Engineer: The target is an acyl carrier protein from Actinomycetes: MPESSDRAEVFEGLAHIISNILKIPLDRITEESRITDLALVESIKLLRIAGKMERQFGIELEDDVLFQKAPLGDIANEVVALRRAARDEQRSAA

The starting nanobody, numbered sequentially along its chain, is: QVQLVESGGGLVQPGGSLRLSCAASGFISDDVDMGWYRQAPGKQRELVARFLSTGFTFYADSVKGRFTISGDNAKNTVYLQMNSLKPEDTAVYYCNADEWDDEGGYEGVQYWGQGTQVTVSS

Here is the predicted structure of the unmutated complex.
């Protein structure tokens, strides 16, 4: 299904971005993970994670999305929703 | 200064294949994500594929299963193998790089190549 394939791809991309920036092995990153449980994270690194997510998925994130203590699966759901909203906005503007 | 040089575009019949290459130089950071975008006349530039510094790949839905991105981190080079080409793949293909460092802020710096024309036509 496109929706569940899109979500899995988003989560995998998110996990790779986090692994790269925080230097955490991929196998420690799951949908149940919270960024604050994975590492002590400086604000600049959270902003870099957010910037890479915005570039990768073509979205705009609210500044506080990654400062939430939500599981990464919930963050991935938000990214999927934002991608859909961005696509719909493009079609409405045409 | 950073330079991205594309090659490999051309004219090909539907169902054919092309291989694009992009060689990059001049980065000051080792945190560089590369990729390919394309733009058809009158349309917005769209993502085709990305190759992250970790080796992770990501594809637009319209090209999955037909295109393969790969890279050689030692040479700052990325490739796009395009198979089963369709007329709707006709576009200028641009190499892109995002360079990230702590002093550049959280948005990174984007670089673009000059583009290479791909035309899929009978």
């Amino acid at each position: 299904m496109p929706e569940s394939s899109d979500r899995a791809e988003v989560f995998e991309g998110l996990a790779h971005i986090i692994s790269n920036i925080l230097k955490i092995p991929l196998d420690r990153i799951t949908e149940e993970s919270r960024i604050t449980d994975l590492a002590l994270v400086e604000s600049i690194k959270l902003l870099r994670i957010a910037g890479k997510m915005e570039r990768q998925f073509g979205i705009e994130l609210e500044d506080d999305v990654l400062f939430q203590k939500a599981p990464l699966g919930d963050i991935a759901n938000e990214v999927v929703a934002l991608r859909r909203a961005a696509r719909d906005e493009q079609r409405s503007a045409a | 200064q950073v330079q991205l040089v594309e090659s490999g575009g051309g004219l090909v019949q539907p169902g054919g294949s092309l291989r694009l290459s992009c060689a990059a130089s001049g980065f000051i950071s080792d945190d560089v994500d590369m990729g390919w975008y394309r733009q058809a006349p009158g349309k917005q530039r769209e993502l085709v594929a990305r190759f992250l510094s970790t080796g992770f790949t990501f594809y637009a839905d319209s090209v999955k299963g037909r295109f393969t991105i790969s890279g050689d981190n030692a040479k700052n080079t990325v490739y796009l193998q395009m198979n089963s080409l369709k007329p709707e793949d006709t576009a200028v293909y641009y190499c892109n790089a995002d360079e990230w460092d702590d002093e550049g802020g959280y948005e990174g710096v984007q670089y673009w190549g000059q583009g290479t024309q791909v035309t899929v036509s009978s």

Analyst: All the structures and outcomes here are computed, and none is measured.

Engineer: Is G105T predicted to bind more or less avidly than the starting design?

Analyst: About equally, so the baseline stays. Neither glycine nor threonine at this CDR3 position makes steady contact with the target.

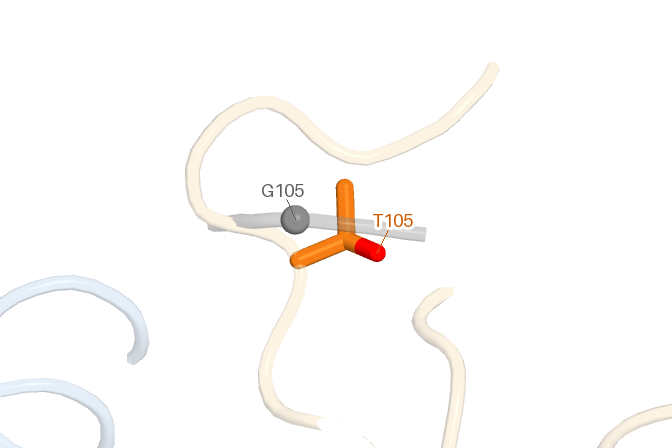
G105T with no target residue near enough to draw; close-ups show old side chains in gray, new ones in orange and target residues in blue. Here and below, any dashes link polar atoms that lie close in one sampled model; the description keeps to bonds found in a majority of the models.

Engineer: Gain, loss or no change from G108P?

Analyst: A predicted gain, and it becomes the baseline. The CDR3 glycine only grazes the target's R55, whereas proline packs against it, and the binder's Y37 and N96 gain hydrogen bonds to that arginine. Proline probably helps by adding contact surface and stiffening the loop.

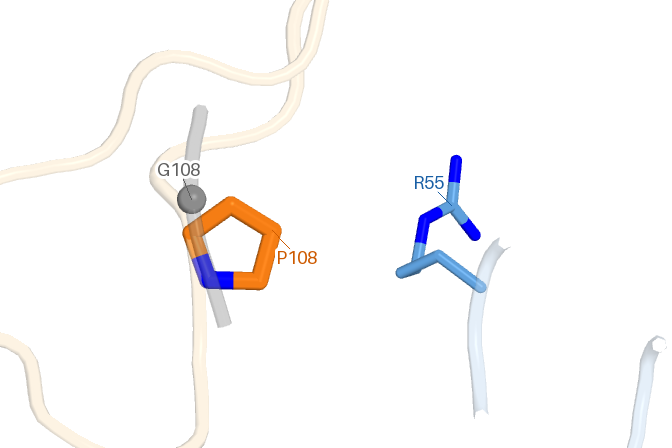
G108P beside target R55.

Engineer: If I introduce F58N/G104Y/G105T/Q110E, does binding go down?

Analyst: No, it is predicted to go up, and all four are carried forward. In CDR2, N58 keeps phenylalanine's packing on target Q56 and F57, reaches E9, and hydrogen-bonds to Q56's side chain and backbone. In CDR3, E110 adds a salt bridge to target R55, although the bonds from binder Y37 and N96 disappear. Y104 and T105 only brush target I44. The new polar pairings plausibly help, but no substitution can take sole credit.

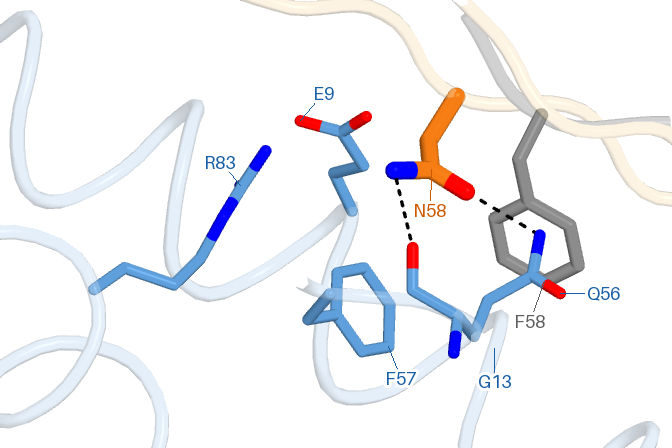
F58N with target E9, Q56 and F57.

Engineer: Does F56W/N58E/Y104D/E107D weaken or strengthen the grip?

Analyst: It weakens the modelled grip greatly. E58 gains a salt bridge to target R83, but gives up the hydrogen bonds to Q56 and puts a negative charge beside E9. In CDR2, W56 keeps most of phenylalanine's packing but misses target F57. Neither new aspartate makes steady contact. The disturbed CDR2 patch is a likely cause.

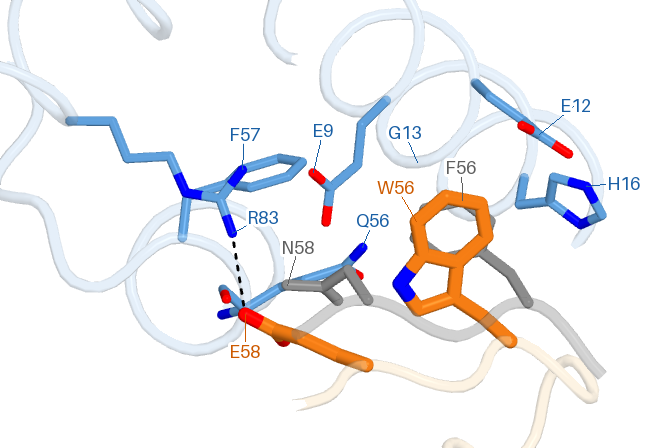
F56W and N58E with target E9, H16, Q56, F57 and R83.

Engineer: Would leaving D30S/Y106P/P108G/V109E off the panel mean missing a better binder?

Analyst: No, predicted binding falls steeply. G108 trades proline's packing on target R55 for a backbone hydrogen bond, and P106 loses tyrosine's packing on target I44 and L47. S30 stays out of contact, E109 only skims R55, and the pose shifts. Undoing the helpful proline at 108 is one suspect.

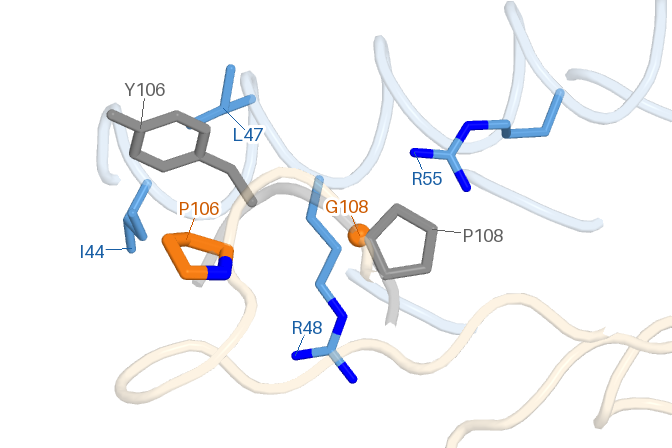
Y106P and P108G with target I44, L47, R48 and R55.

Engineer: Is D33Y/Y104M/T105L/P108D better, worse or the same as the baseline?

Analyst: Far worse in the prediction, with no reliable pose from which to read new contacts. It removes the salt bridge from CDR1's D33 to target K52 and the proline resting on R55. Both probably matter more than the light contacts of binder positions 104 and 105.

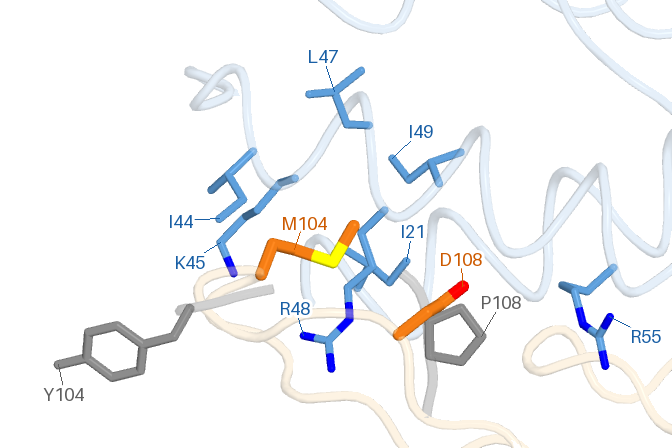
P108D and Y104M laid onto the baseline's pose, near target I44, K45, R48 and R55.

Engineer: Does E103D bind more or less avidly than the baseline?

Analyst: Less avidly, as modelled. This CDR3 glutamate just reaches target I44 and R48, while the shorter aspartate makes no steady contact. Reach may matter, but such faint contacts hardly explain the loss.

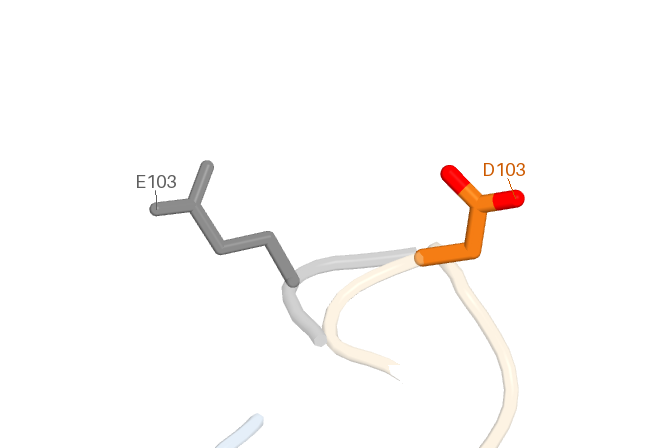
E103D with no target residue near enough to draw.

Engineer: Gain, loss or no change from D98P?

Analyst: A predicted loss. Proline packs on target R55 but cannot replace this CDR3 aspartate's salt bridge to it. The bridge from binder D31 to target R48 also goes. This position seems to need charge pairing more than simple contact.

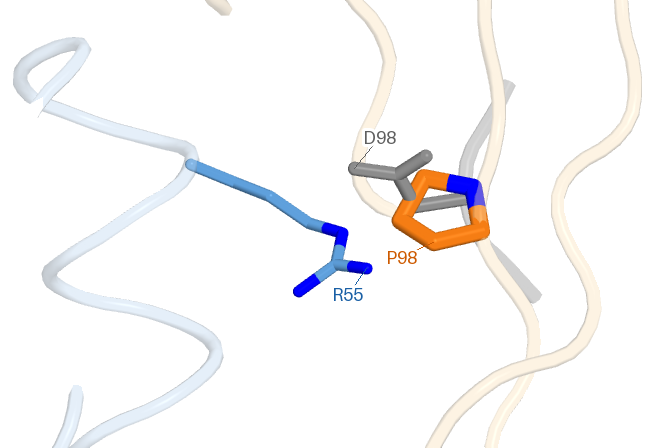
D98P beside target R55.

Engineer: If I introduce D33Y/N58Y/D98Q/W100D, does binding go down?

Analyst: Yes, the prediction drops sharply and gives no dependable pose. The variant removes salt bridges to target K52 and R55, the asparagine bonded to Q56, and the CDR3 tryptophan lying across target R48, G51, K52 and R55. Aspartate complements that patch's charge but offers none of the ring's broad surface. The blame cannot be divided.

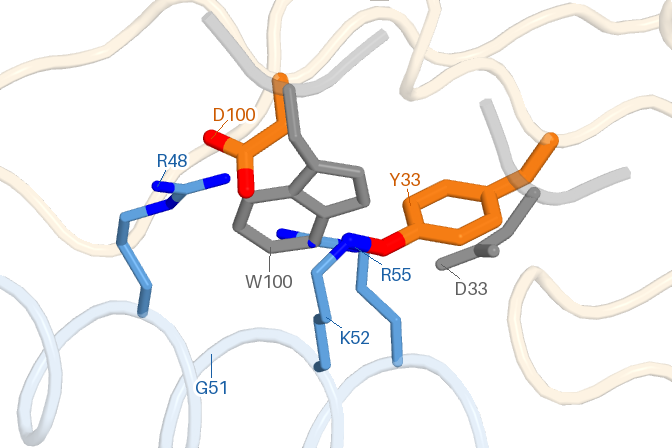
W100D and D33Y with target R48, G51, K52 and R55.

Engineer: Does D33E/L52M/S53D/N96S weaken or strengthen the grip?

Analyst: It weakens the computed grip considerably, despite new salt bridges from E33 to target R55 and from D53 to target K52. In CDR2, M52 loses leucine's packing on target I17, and S96 no longer grazes R55. The pose shifts, and binder T54 loses its contacts with target H16 and N20. Extra charge pairs apparently do not make up for the altered fit.

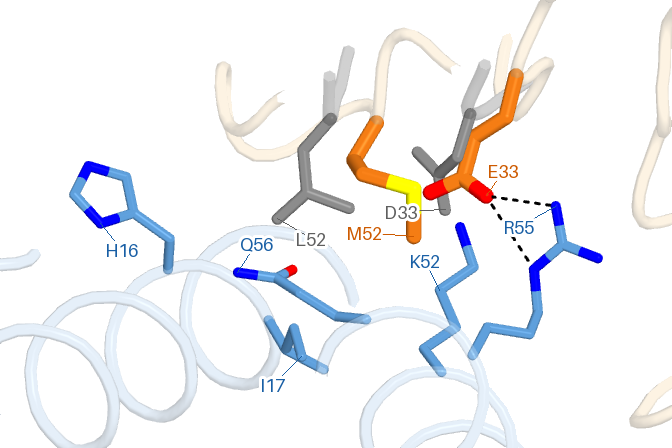
L52M and D33E with target I17, K52, R55 and Q56.

Engineer: Would skipping N58G/T105S/Y106P/P108G mean missing a better binder?

Analyst: No, it is expected to bind far worse. Glycine at 58 loses the hydrogen bonds to target Q56, and glycine at 108 scarcely meets R55. P106 still packs on target I44, while S105 loses touch. The two glycines probably leave gaps and loosen their loops.

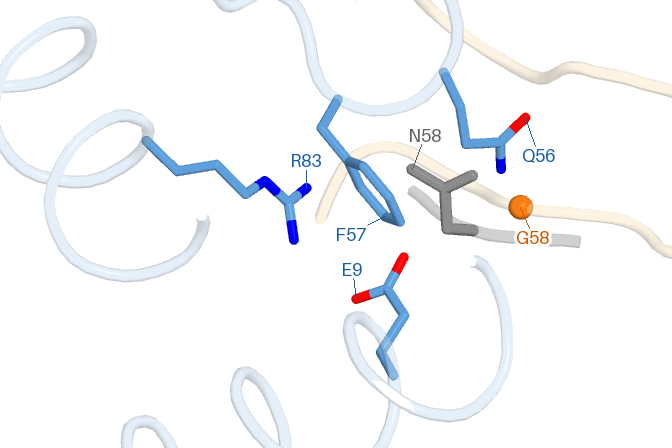
N58G with target E9, Q56, F57 and R83.

Engineer: Is D98Y better, worse or the same?

Analyst: Far worse, by prediction. Like proline, tyrosine packs on target R55 without a salt bridge. The pose also shifts, and CDR2 loses contacts with target H16, I17 and Q56. Both replacements suggest the charge matters, and tyrosine's bulk may add to the cost.

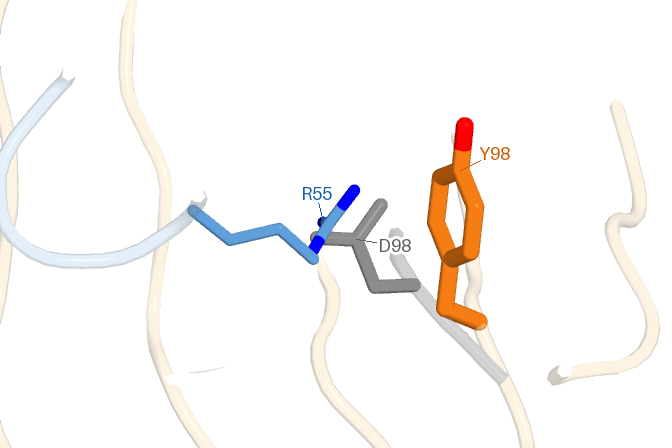
D98Y beside target R55.

Engineer: Does D31N/S53N/D98Y/P108M bind more or less avidly?

Analyst: Far less avidly in the prediction, which settles on no trustworthy pose. D98Y is already damaging alone. This variant also removes the proline on target R55 and the charge with which CDR1's D31 bridges target R48 and K52. The replaced S53 only grazes target N20.

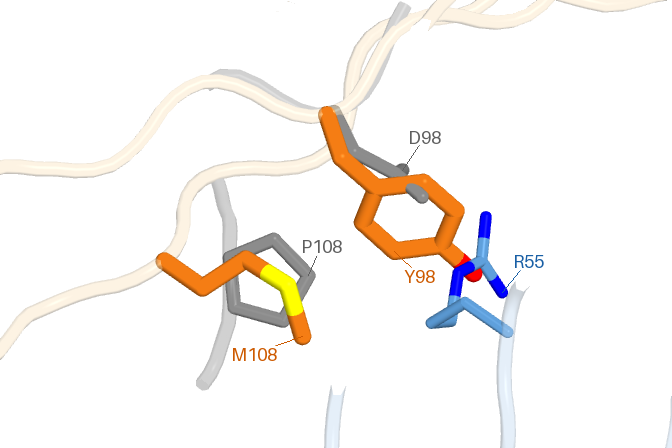
P108M and D98Y laid onto the baseline's pose, beside target R55.

Engineer: Gain, loss or no change from R50E/F56T/D102E/E110P?

Analyst: A large predicted loss, with no credible pose. CDR2's R50 sits near the like charge of target R55, but it also hydrogen-bonds to that residue's backbone and to Q56, which glutamate is unlikely to reproduce. Threonine cannot match F56's spread over target E9, E12, G13, H16, Q56 and F57. Both CDR3 substitutions alter salt bridge partners, of target R48 and R55, so several causes are possible.

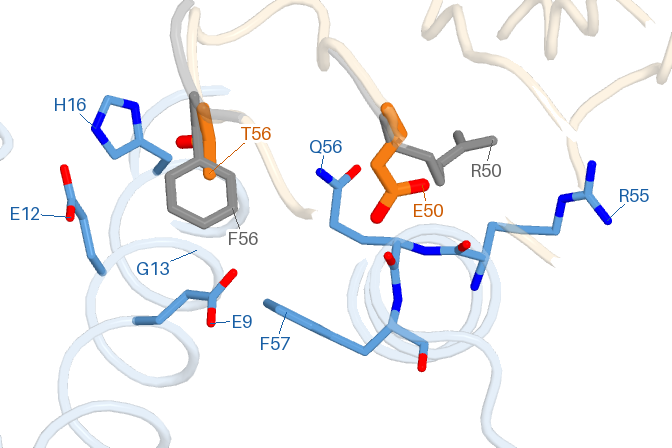
F56T and R50E laid onto the baseline's pose, near target G13, H16, R55, Q56 and F57.

Engineer: If I introduce N58D/D101S/E103D/P108D, does binding go down?

Analyst: Yes, predicted binding drops a long way. D108 gains a salt bridge to target R55, but D58 loses all of asparagine's steady contacts, perhaps repelled by target E9. S101 grazes target R48 as aspartate does, and E103D is already unfavorable alone.

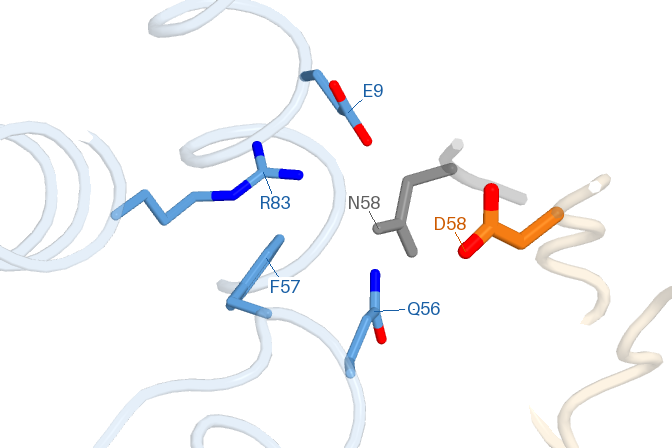
N58D with target E9, Q56, F57 and R83.

Engineer: Does N58I weaken or strengthen the grip?

Analyst: It weakens the modelled grip. Isoleucine packs on the same target residues, E9, Q56 and F57, but cannot make asparagine's hydrogen bonds to Q56. Neighboring binder residues L52, T54 and F56 also lose contacts. This single substitution suggests that the neutral amide helps seat CDR2.

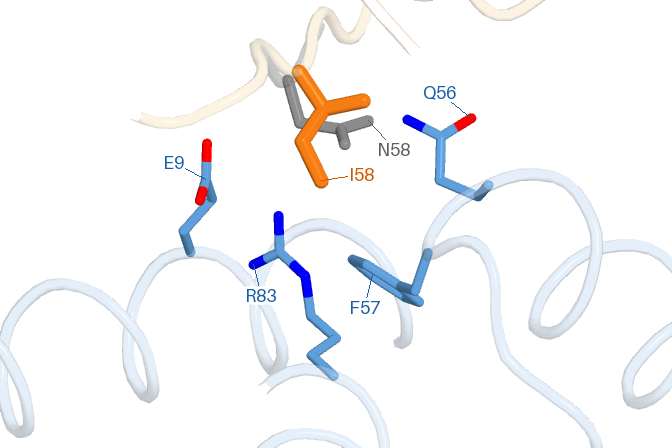
N58I with target E9, Q56, F57 and R83.

Engineer: Would skipping T54R mean missing a better binder?

Analyst: No, predicted binding declines heavily, and the pose becomes uncertain. This CDR2 threonine hydrogen-bonds to target H16 and packs on N20. Arginine may be too long for that spot, and it brings positive charge toward an already basic face.

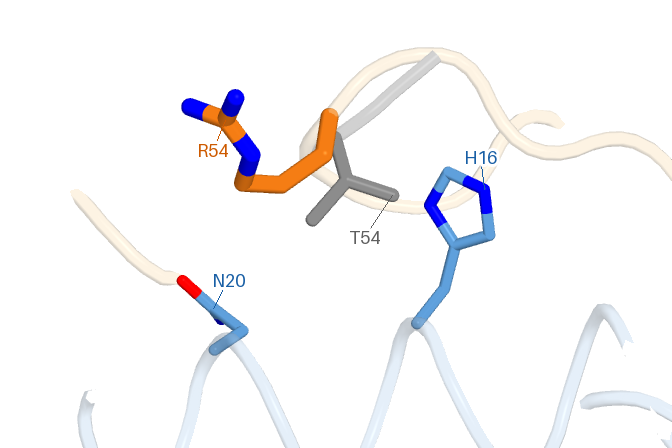
T54R laid onto the baseline's pose, near target H16 and N20.

Engineer: Is I28T/D30S/Y106P/V109E better, worse or the same?

Analyst: Better in the prediction, so it becomes the baseline. None of the new residues, in CDR1 or CDR3, makes steady contact, and tyrosine's packing on target I44 and L47 is lost. However, binder Y104 now packs on target I44 and K45, so CDR3 may settle differently. Three of these substitutions also appear in D30S/Y106P/P108G/V109E, which points toward P108G as the problem there, though I28T differs too.

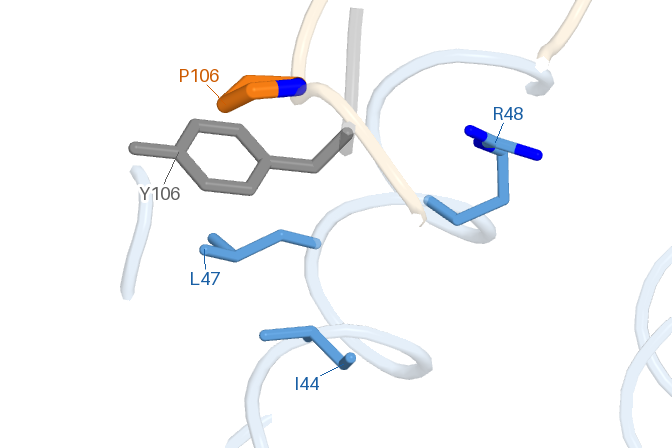
Y106P with target I44, L47 and R48.

Engineer: Does T54S/F56Y/Y59M/Y104S bind more or less avidly?

Analyst: Far less avidly, as computed. S54 loses target H16, Y56 loses target E9, Q56 and F57, and M59 lacks tyrosine's backbone hydrogen bond to target R83. S104 gives up the packing on target I44, K45 and R48. Even conservative substitutions thin the contacts here, though their separate costs are unknown.

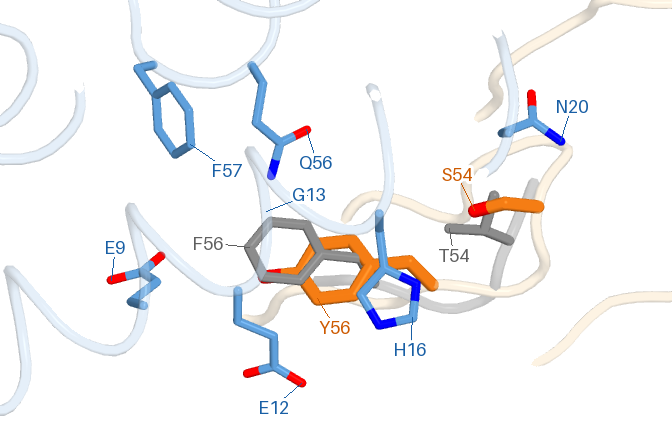
F56Y and T54S with target E9, H16, N20, Q56 and F57.

Engineer: Which design is best overall?

Analyst: The one carrying I28T/D30S/F58N/G104Y/G105T/Y106P/G108P/V109E/Q110E. It is predicted to bind far better than the start, with a confidently modelled interface.

Its sequence is: QVQLVESGGGLVQPGGSLRLSCAASGFTSSDVDMGWYRQAPGKQRELVARFLSTGFTNYADSVKGRFTISGDNAKNTVYLQMNSLKPEDTAVYYCNADEWDDEYTPEPEEYWGQGTQVTVSS

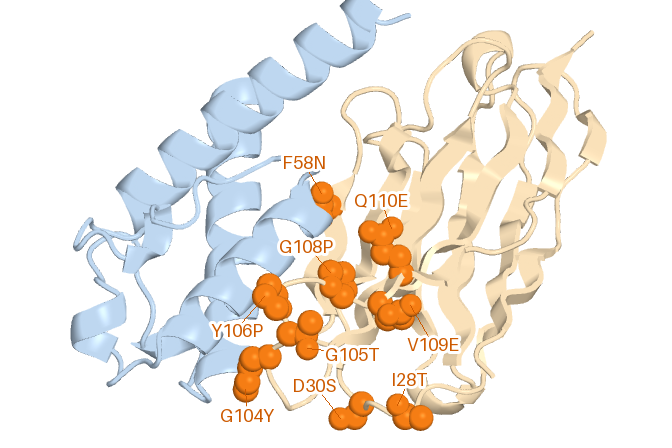
The whole final complex, with the target pale blue, the binder pale orange and side chains that differ from the start as orange spheres.

Engineer: What does this target want from a binder?

Analyst: The predictions favor acids and close packing against the target's basic R48, K52 and R55. The binder supplies salt bridges from D31, D33, D98, D101 and E110, broad aromatic surfaces from W100 and Y104, and a proline at 108 resting on R55. Of these, D98 and P108 are supported by single substitutions, as is keeping the longer acid at 103.

Against the target's H16, I17, Q56 and F57, they favor a closely fitted CDR2: hydrogen bonds from R50, a small polar threonine at 54 and a neutral amide at 58, with L52 and F56 providing the packing. The evidence is most direct for T54 and N58.

The predictions argue against replacing the acid at 98, putting arginine at 54 or making 58 purely hydrophobic. Less directly, they disfavor glycine at 108 and an acid at 58, next to the target's E9. Added salt bridges do not rescue variants that lose the surrounding packing and hydrogen bonds.